# An antibody Fv against a putative carboxymethylenebutenolidase

A cysteine sits among the loops of a putative carboxymethylenebutenolidase from Synechocystis sp., at a site that also includes a helix rich in charged residues. The binder for this site is an antibody Fv. All structures and effects on binding described here come from a prediction model, not from laboratory experiments.

Target sequence: MTVDIKTTLVTIPNQNLQIAGYLAEPVAVGQYPVVIVIQEIFGVNSHIRDVTERVAKEGYVAIAPAIYQRQAPGFEEGYTPEGIEAGRKLKDQTSSAEILSDLEATIAYAQTLPNVKPEEVGLIGFCFGGWIVYLGASLPTVKATASFYGAGIPHWAPGTAEPPITYTDKIQGTLYAFFGLEDTSIPMADTEQIEQALTKYQVNHKIFRYPGADHGFFCDQRASYNAEAAADAWQKVKQLFQTELK

Starting design: VH: QVQLVQSGAEVKKPGSSVKVSCKASGGTFSTYWINWVRQAPGQGLEWMGGIIPIFGTANYAQKFQGRVTITADKSTSTAYMELSSLRSEDTAVYYCARDKTDWYSGYSGMDVWGQGTTVTVSS VL: QSVLTQPPSASGTPGQRVTISCSGSSSNIGSDYVNWYQQLPGTAPKLLIYDNNQRPSGVPDRFSGSKSGTSASLAISGLQSEDEADYYCAAMDDSLSGYVFGGGIKLTVL

This is the structural model for those sequences.
Amino acid sequence: MTVDIKTTLVTIPNQNLQIAGYLAEPVAVGQYPVVIVIQEIFGVNSHIRDVTERVAKEGYVAIAPAIYQRQAPGFEEGYTPEGIEAGRKLKDQTSSAEILSDLEATIAYAQTLPNVKPEEVGLIGFCFGGWIVYLGASLPTVKATASFYGAGIPHWAPGTAEPPITYTDKIQGTLYAFFGLEDTSIPMADTEQIEQALTKYQVNHKIFRYPGADHGFFCDQRASYNAEAAADAWQKVKQLFQTELK
Amino acid sequence: QVQLVQSGAEVKKPGSSVKVSCKASGGTFSTYWINWVRQAPGQGLEWMGGIIPIFGTANYAQKFQGRVTITADKSTSTAYMELSSLRSEDTAVYYCARDKTDWYSGYSGMDVWGQGTTVTVSS
Amino acid sequence: QSVLTQPPSASGTPGQRVTISCSGSSSNIGSDYVNWYQQLPGTAPKLLIYDNNQRPSGVPDRFSGSKSGTSASLAISGLQSEDEADYYCAAMDDSLSGYVFGGGIKLTVL
Repeated sequence: MTVDIKTTLVTIPNQNLQIAGYLAEPVAVGQYPVVIVIQEIFGVNSHIRDVTERVAKEGYVAIAPAIYQRQAPGFEEGYTPEGIEAGRKLKDQTSSAEILSDLEATIAYAQTLPNVKPEEVGLIGFCFGGWIVYLGASLPTVKATASFYGAGIPHWAPGTAEPPITYTDKIQGTLYAFFGLEDTSIPMADTEQIEQALTKYQVNHKIFRYPGADHGFFCDQRASYNAEAAADAWQKVKQLFQTELK
Repeated sequence: QVQLVQSGAEVKKPGSSVKVSCKASGGTFSTYWINWVRQAPGQGLEWMGGIIPIFGTANYAQKFQGRVTITADKSTSTAYMELSSLRSEDTAVYYCARDKTDWYSGYSGMDVWGQGTTVTVSS
Repeated sequence: QSVLTQPPSASGTPGQRVTISCSGSSSNIGSDYVNWYQQLPGTAPKLLIYDNNQRPSGVPDRFSGSKSGTSASLAISGLQSEDEADYYCAAMDDSLSGYVFGGGIKLTVL
């Protein structure tokens, strides 16, 4: 069951920073939970805008903040070698503290909207965004998190920060993580470490591993798209948000 | 350890095309930069282009734009380089090479090289 | 015509320290990591230095790399006869959207 939506370009204040955001929301009068949609390394591009709209069509206020606002305002790339290298360089320049602050600012901004239920927050993110939403799941207002093929969750953070797995004990909501079995950017051992950490700290969670799926399997604009895995993963995302976001 | 094994030597006439294969085994293929580098007799190294197989898009040096096509087949872990409209100055050893790190971690230089494929263009 | 400029040759005697230079621009060495390759006669190139100054496993610590501005250097201390080879600097070039090699330098060990 999908609903009619409208889209708006917005500005999300965070102290002295003005973060560009892509907002999609149901047209019908109501109070909706909010879902924050987090970009890959390519900025808020056509794929991320499409996902933001798909989430909104399921009855949520969906917002995609520009993670690279400090490094490269307006950055948006496709899947060319040039776009890959530019996006990767920007990822390496981010800060975990700034990412968490920008997520908090995005939540606060969304909660000023008249059609948003307070304190009902979901996250969904892809690749670098999968890494970010795992980290963001540690925020106490986050009730549901869908992390897609997040590389480096057990081992990597920009600069000298701790990797997101070290925040697992702070996760209060439900977390679903999605991985392709052919994804060599994320070894099986990493997905096992994530599962072990979630179990150890008694986080309500599920791990989905897809045979035949590679990194980026959810994006229908890339060669790695896997329609069967993407369709199943989307059903799991809808169930997660329906269950955990009132 | 990852290995790159290339197709065998070729003798070609001017105006024809050559397609060189590069098969990866023992390691990761689809998420790494796969590059093509040639070396004419007595000359230096010349980058021709590269591909990251998971994205399926290739990048080409300007000198070869329009004559070279680089592709990859993830199911067989094989990359291909096809050079058309061959001239005598295309006589060279053609190498495939994989970058040390995957596309997500960076571009850190080519640490695995194929054995090279000699292409001779003569009339 | 190489985008990166290297002298055509260098020489040294066993035990000496030799420095090999590489000159580029802001679009390549100035904004991207520098790599160095060693090529022995009749063989494929071998990665010698990556990310300006890092050594792959198996490369002796007498090989070192450095970068300043738009220039890079490879230093070889304790020169040995087996170091006689061609050496290439390389980097991504942002303006060309591609990888570029220097013209190569032949090192002779006397």

Numbering runs sequentially along each chain. Each candidate is built from the best design so far and compared with it.

## Heavy-chain loops around target Ile84 and His215

What does heavy-chain Ser30→Gly/Phe55→Leu do to the starting design?

The modelled interface deteriorates sharply, and both mutations are dropped. Heavy-chain Ser30, in CDR-H1, only grazes target Thr184 and Asp214, whereas Phe55, in CDR-H2, rests against target Phe42, Tyr79, Ile84 and Arg222. Leucine may fill that partly aromatic patch poorly, and glycine may loosen its loop, but the candidate has no reliable pose and the effects cannot be separated.

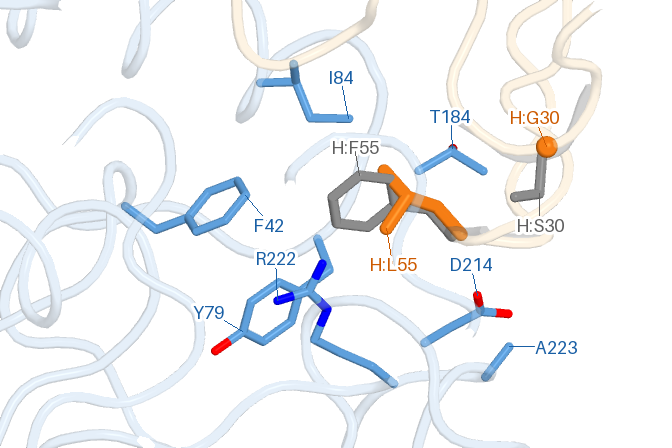
Heavy-chain Ser30→Gly/Phe55→Leu, with old side chains gray, new ones orange, and target residues including Phe42, Tyr79 and Thr184 blue. The close-ups each come from a single predicted structure, whose polar contacts are dashed; the text follows the consensus of the predictions, so the two can differ.

How does heavy-chain Trp103→Phe/Gly106→Tyr, in CDR-H3, fare?

This candidate is expected to be a much weaker binder and cannot be placed with confidence. In the starting design, heavy-chain Trp103 touches target Ile41, Ile84, Cys127 and His215, while heavy-chain Gly106 brushes target Arg88. Either shrinking the ring or crowding the glycine's position could be responsible.

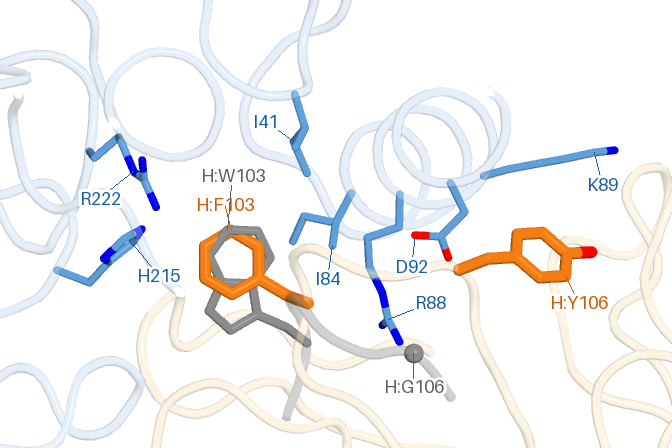
Heavy-chain Trp103→Phe/Gly106→Tyr, with target residues including Ile41, Ile84, Arg88 and His215.

What follows from heavy-chain Ile54→Asn/Trp103→Tyr?

The pair is predicted to be deleterious, so the starting design stays. Heavy-chain Ile54, in CDR-H2, lies against target Asp214, His215 and Ser224. Both mutations bring polar groups to packing positions, where shedding water may be costly, though the uncertain pose leaves this a conjecture.

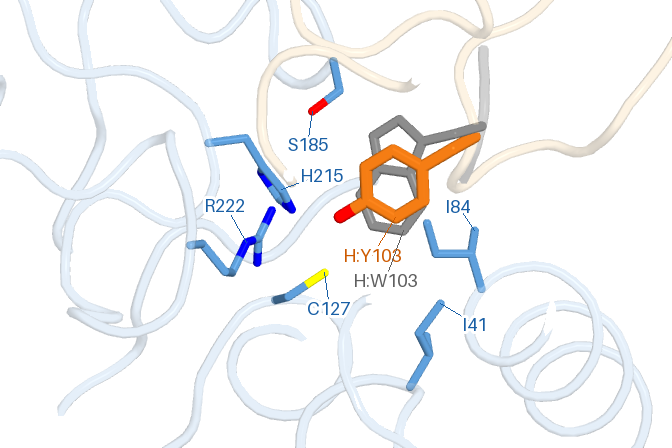
Heavy-chain Trp103→Tyr, with target residues including Ile41, Ile84, Cys127 and His215.

How does heavy-chain Thr31→Ser/Trp103→Phe compare?

The modelled interface improves, and both mutations are carried forward. Heavy-chain Ser31, in CDR-H1, preserves threonine's hydrogen bond to target Thr184. Heavy-chain Phe103 retains target Ile41, Ile84 and His215 but loses Cys127, and the backbones of heavy-chain Ile54 and target Ser224 gain a hydrogen bond. Neither mutation earns sole credit, but phenylalanine's acceptance here casts suspicion on the earlier Gly106→Tyr.

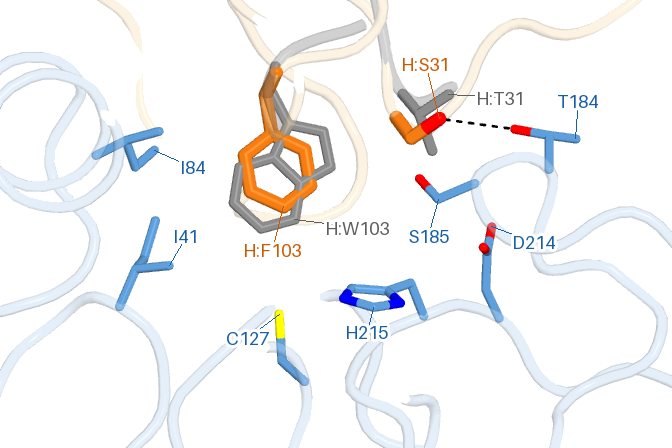
Heavy-chain Thr31→Ser/Trp103→Phe, with target residues including Ile41, Ile84, Thr184 and His215.

## The target's helix and its Thr184–Ser185 loop

What is the effect of heavy-chain Asp102→Tyr, in CDR-H3?

It is expected to hurt badly and is discarded. The aspartate hydrogen-bonds to target Ser185, and with tyrosine no dependable pose emerges. A bulky ring probably cannot reproduce the reach and geometry of the short carboxylate.

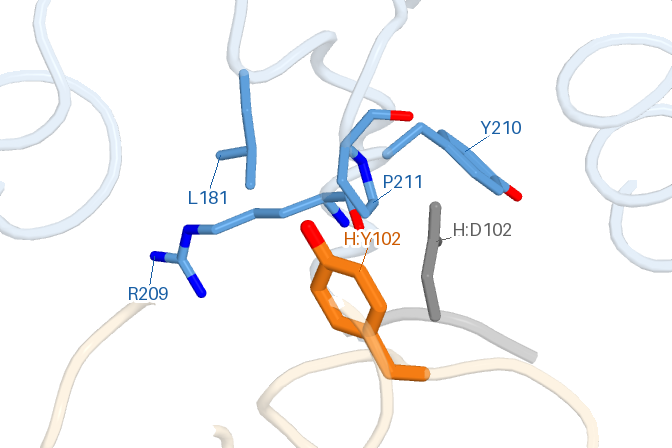
Heavy-chain Asp102→Tyr, with the old binder overlaid on the new pose and target Leu181, Arg209, Tyr210 and Pro211 drawn.

What about heavy-chain Asn59→Val/Gly106→Asp?

Together they are predicted to be strongly deleterious, and neither is kept. Heavy-chain Asn59, in CDR-H2, leans on target Pro81. An aspartate near target Arg88 might seem attractive, but the pose is too uncertain to support a salt bridge. The loop may need glycine's flexibility, or valine may be a poor substitute for the amide.

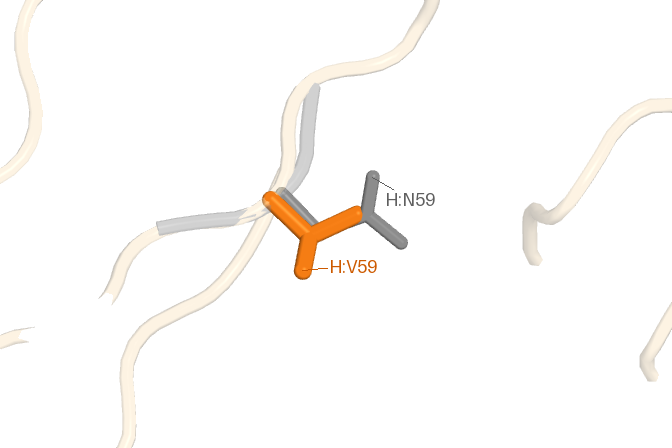
Heavy-chain Asn59→Val, with the old binder overlaid on the new pose and no target residue near enough to draw.

Where does heavy-chain Ser31→Thr/Gly106→Ser lead?

The modelled interface deteriorates greatly, leaving the best design so far unchanged. Threonine bonds to target Thr184 in the starting design, so the lost glycine beside target Arg88 is a plausible cause. Still, this candidate has no trustworthy pose, and the glycine has not been mutated alone.

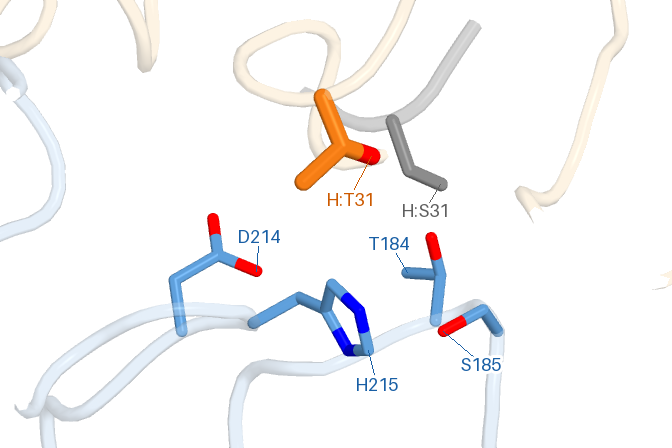
Heavy-chain Ser31→Thr, with target Thr184, Ser185, Asp214 and His215.

What happens with light-chain Asp94→Gln, in CDR-L3?

The result is expected to be a far weaker binder and is set aside. Light-chain Asp94, like light-chain Asp32, forms a salt bridge with target Lys89. Neutral glutamine cannot supply that pairing, and the model finds no convincing placement, which suggests that the charge matters.

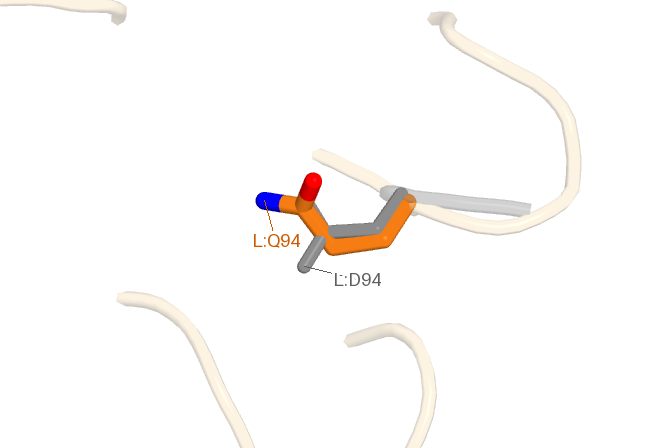
Light-chain Asp94→Gln, with the old binder overlaid on the new pose and no target residue near enough to draw.

## Surfaces around target Tyr79, Pro81 and Phe128

How does the design respond to heavy-chain Ser31→Thr/Phe55→Trp?

The pair is expected to hurt severely and is not retained. Tryptophan may be too large for phenylalanine's place beside target Phe42 and Tyr79, or threonine's methyl group may interfere near target Thr184. Without a reliable pose, the contacts cannot decide.

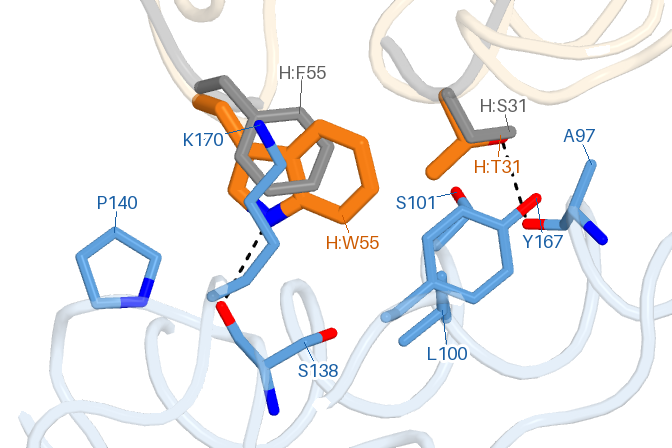
Heavy-chain Ser31→Thr/Phe55→Trp, with the old binder overlaid on the new pose and target residues including Leu100, Pro140 and Tyr167.

What comes of heavy-chain Trp33→Tyr/Tyr104→Trp?

This exchange is predicted to be beneficial and joins the best design so far. Heavy-chain Tyr33, in CDR-H1, meets target Pro81 as tryptophan does. In CDR-H3, heavy-chain Trp104 keeps the backbone hydrogen bond to target Lys91 and the packing against target Lys91, Cys127, Phe128 and Ala151, while trading Ile41 for Trp156. The larger ring may fill this mostly hydrophobic pocket better, although its contribution is not isolated.

Nearby, heavy-chain Phe103 swaps target Ile41 for Cys127, and heavy-chain Thr57 gives up a hydrogen bond to the backbone of target Tyr79 while settling against Thr80.

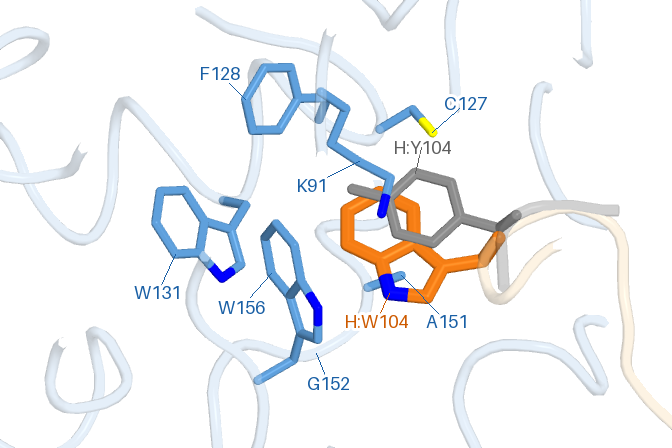
Heavy-chain Tyr104→Trp, with target residues including Lys91, Cys127, Phe128 and Trp156.

What does light-chain Met92→Trp, in CDR-L3, change?

It is expected to help and is kept. Methionine makes no consistent contact, whereas tryptophan lies against target Glu82 and Glu85. Its broad ring probably covers the glutamates' methylene groups, since even charged residues offer nonpolar surface.

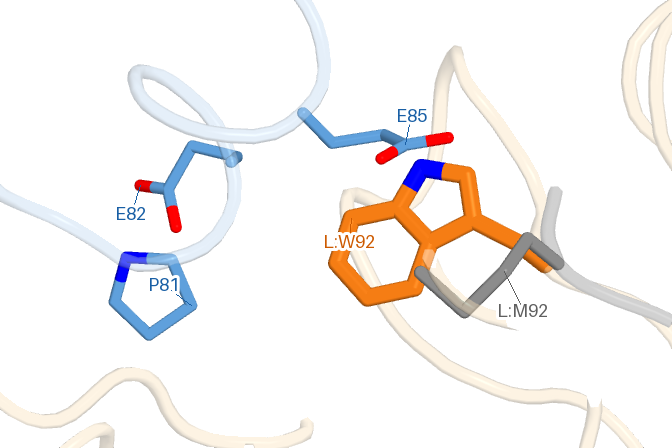
Light-chain Met92→Trp, with target Pro81, Glu82 and Glu85.

## The target loops bearing His215 and Cys127

How does heavy-chain Ile54→Gln perform?

The modelled interface deteriorates, so isoleucine stays. Glutamine adds hydrogen bonds to target Asp214 and Arg222 but stops packing against His215 and Ser224. A backbone hydrogen bond between heavy-chain Phe55 and target Ala223 also disappears. The new polar contacts apparently do not repay the lost fit.

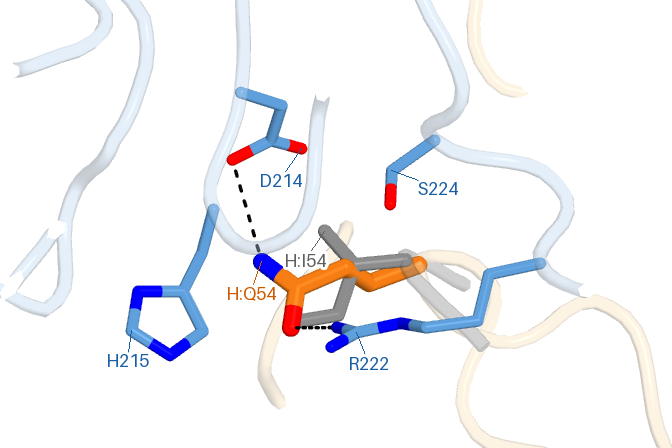
Heavy-chain Ile54→Gln, with target Asp214, His215, Arg222 and Ser224.

What is the outcome of heavy-chain Trp104→Gln?

The candidate is expected to be a weaker binder, and tryptophan remains. Glutamine preserves the backbone hydrogen bond to target Lys91 and adds a bond to target Ser185, but the ring's packing vanishes, including that with target Phe128 and Trp156. Filling the pocket seems to be worth more than the added bond.

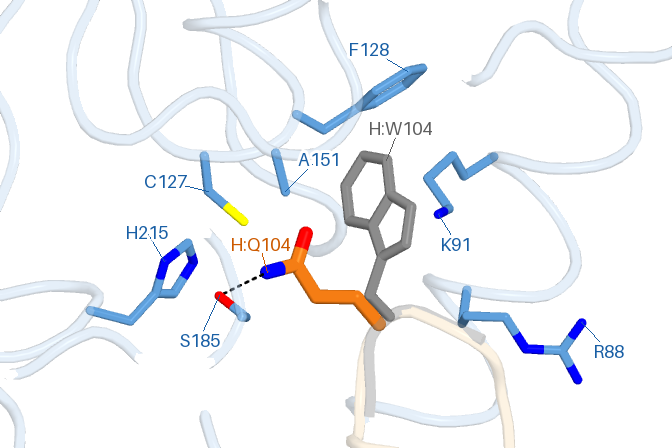
Heavy-chain Trp104→Gln, with target residues including Lys91, Cys127, Phe128 and Ser185.

What does heavy-chain Phe103→Asn do?

It is predicted to be highly deleterious and is rejected. Asparagine hydrogen-bonds to target Lys91 and Trp156 instead of packing against target Ile84, Cys127 and His215. Heavy-chain Asn59 also loses a hydrogen bond to target Glu82, which suggests that the ring helps seat the other loops too.

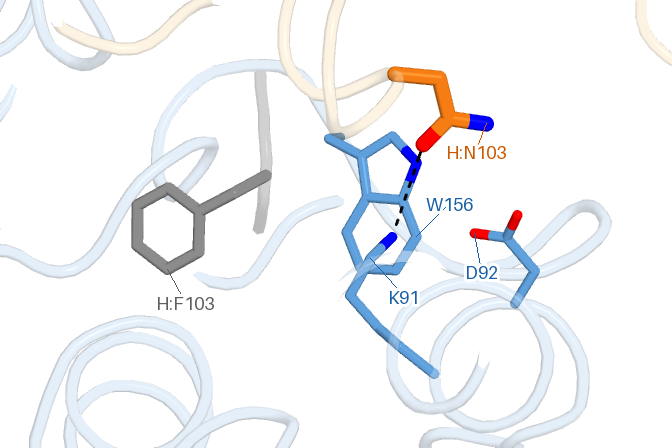
Heavy-chain Phe103→Asn, with the old binder overlaid on the new pose and target Lys91, Asp92 and Trp156 drawn.

## The whole interface

The best design overall combines heavy-chain Thr31→Ser/Trp33→Tyr/Trp103→Phe/Tyr104→Trp with light-chain Met92→Trp. It is expected to be a much stronger binder than the starting design.

Final design: VH: QVQLVQSGAEVKKPGSSVKVSCKASGGTFSSYYINWVRQAPGQGLEWMGGIIPIFGTANYAQKFQGRVTITADKSTSTAYMELSSLRSEDTAVYYCARDKTDFWSGYSGMDVWGQGTTVTVSS VL: QSVLTQPPSASGTPGQRVTISCSGSSSNIGSDYVNWYQQLPGTAPKLLIYDNNQRPSGVPDRFSGSKSGTSASLAISGLQSEDEADYYCAAWDDSLSGYVFGGGIKLTVL

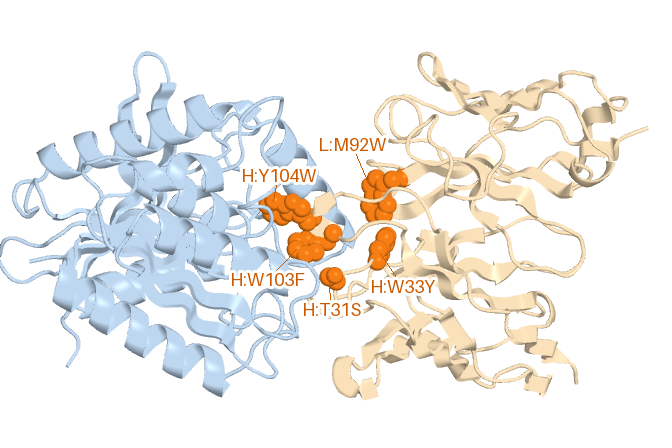
The final complex, with the target pale blue, the binder pale orange, and side chains that differ from the start as orange spheres.

The predictions favor a hydrophobic, largely aromatic core on the heavy chain: Phe103 against target Ile84 and His215, Trp104 beside target Phe128 and Trp156, and Ile54 and Phe55 in CDR-H2. On the light chain, they favor Trp92 across the target's helical glutamates and an acidic Asp94 facing target Lys89. Short hydrogen-bonding side chains, heavy-chain Ser31 and Asp102, suit target Thr184 and Ser185.

They disfavor replacing core packing with polar amides, even when new hydrogen bonds form, as well as putting a bulky ring at heavy-chain position 102 or neutralizing light-chain Asp94. Heavy-chain Phe55 and Gly106 also seem best left alone, though that evidence comes only from paired mutations.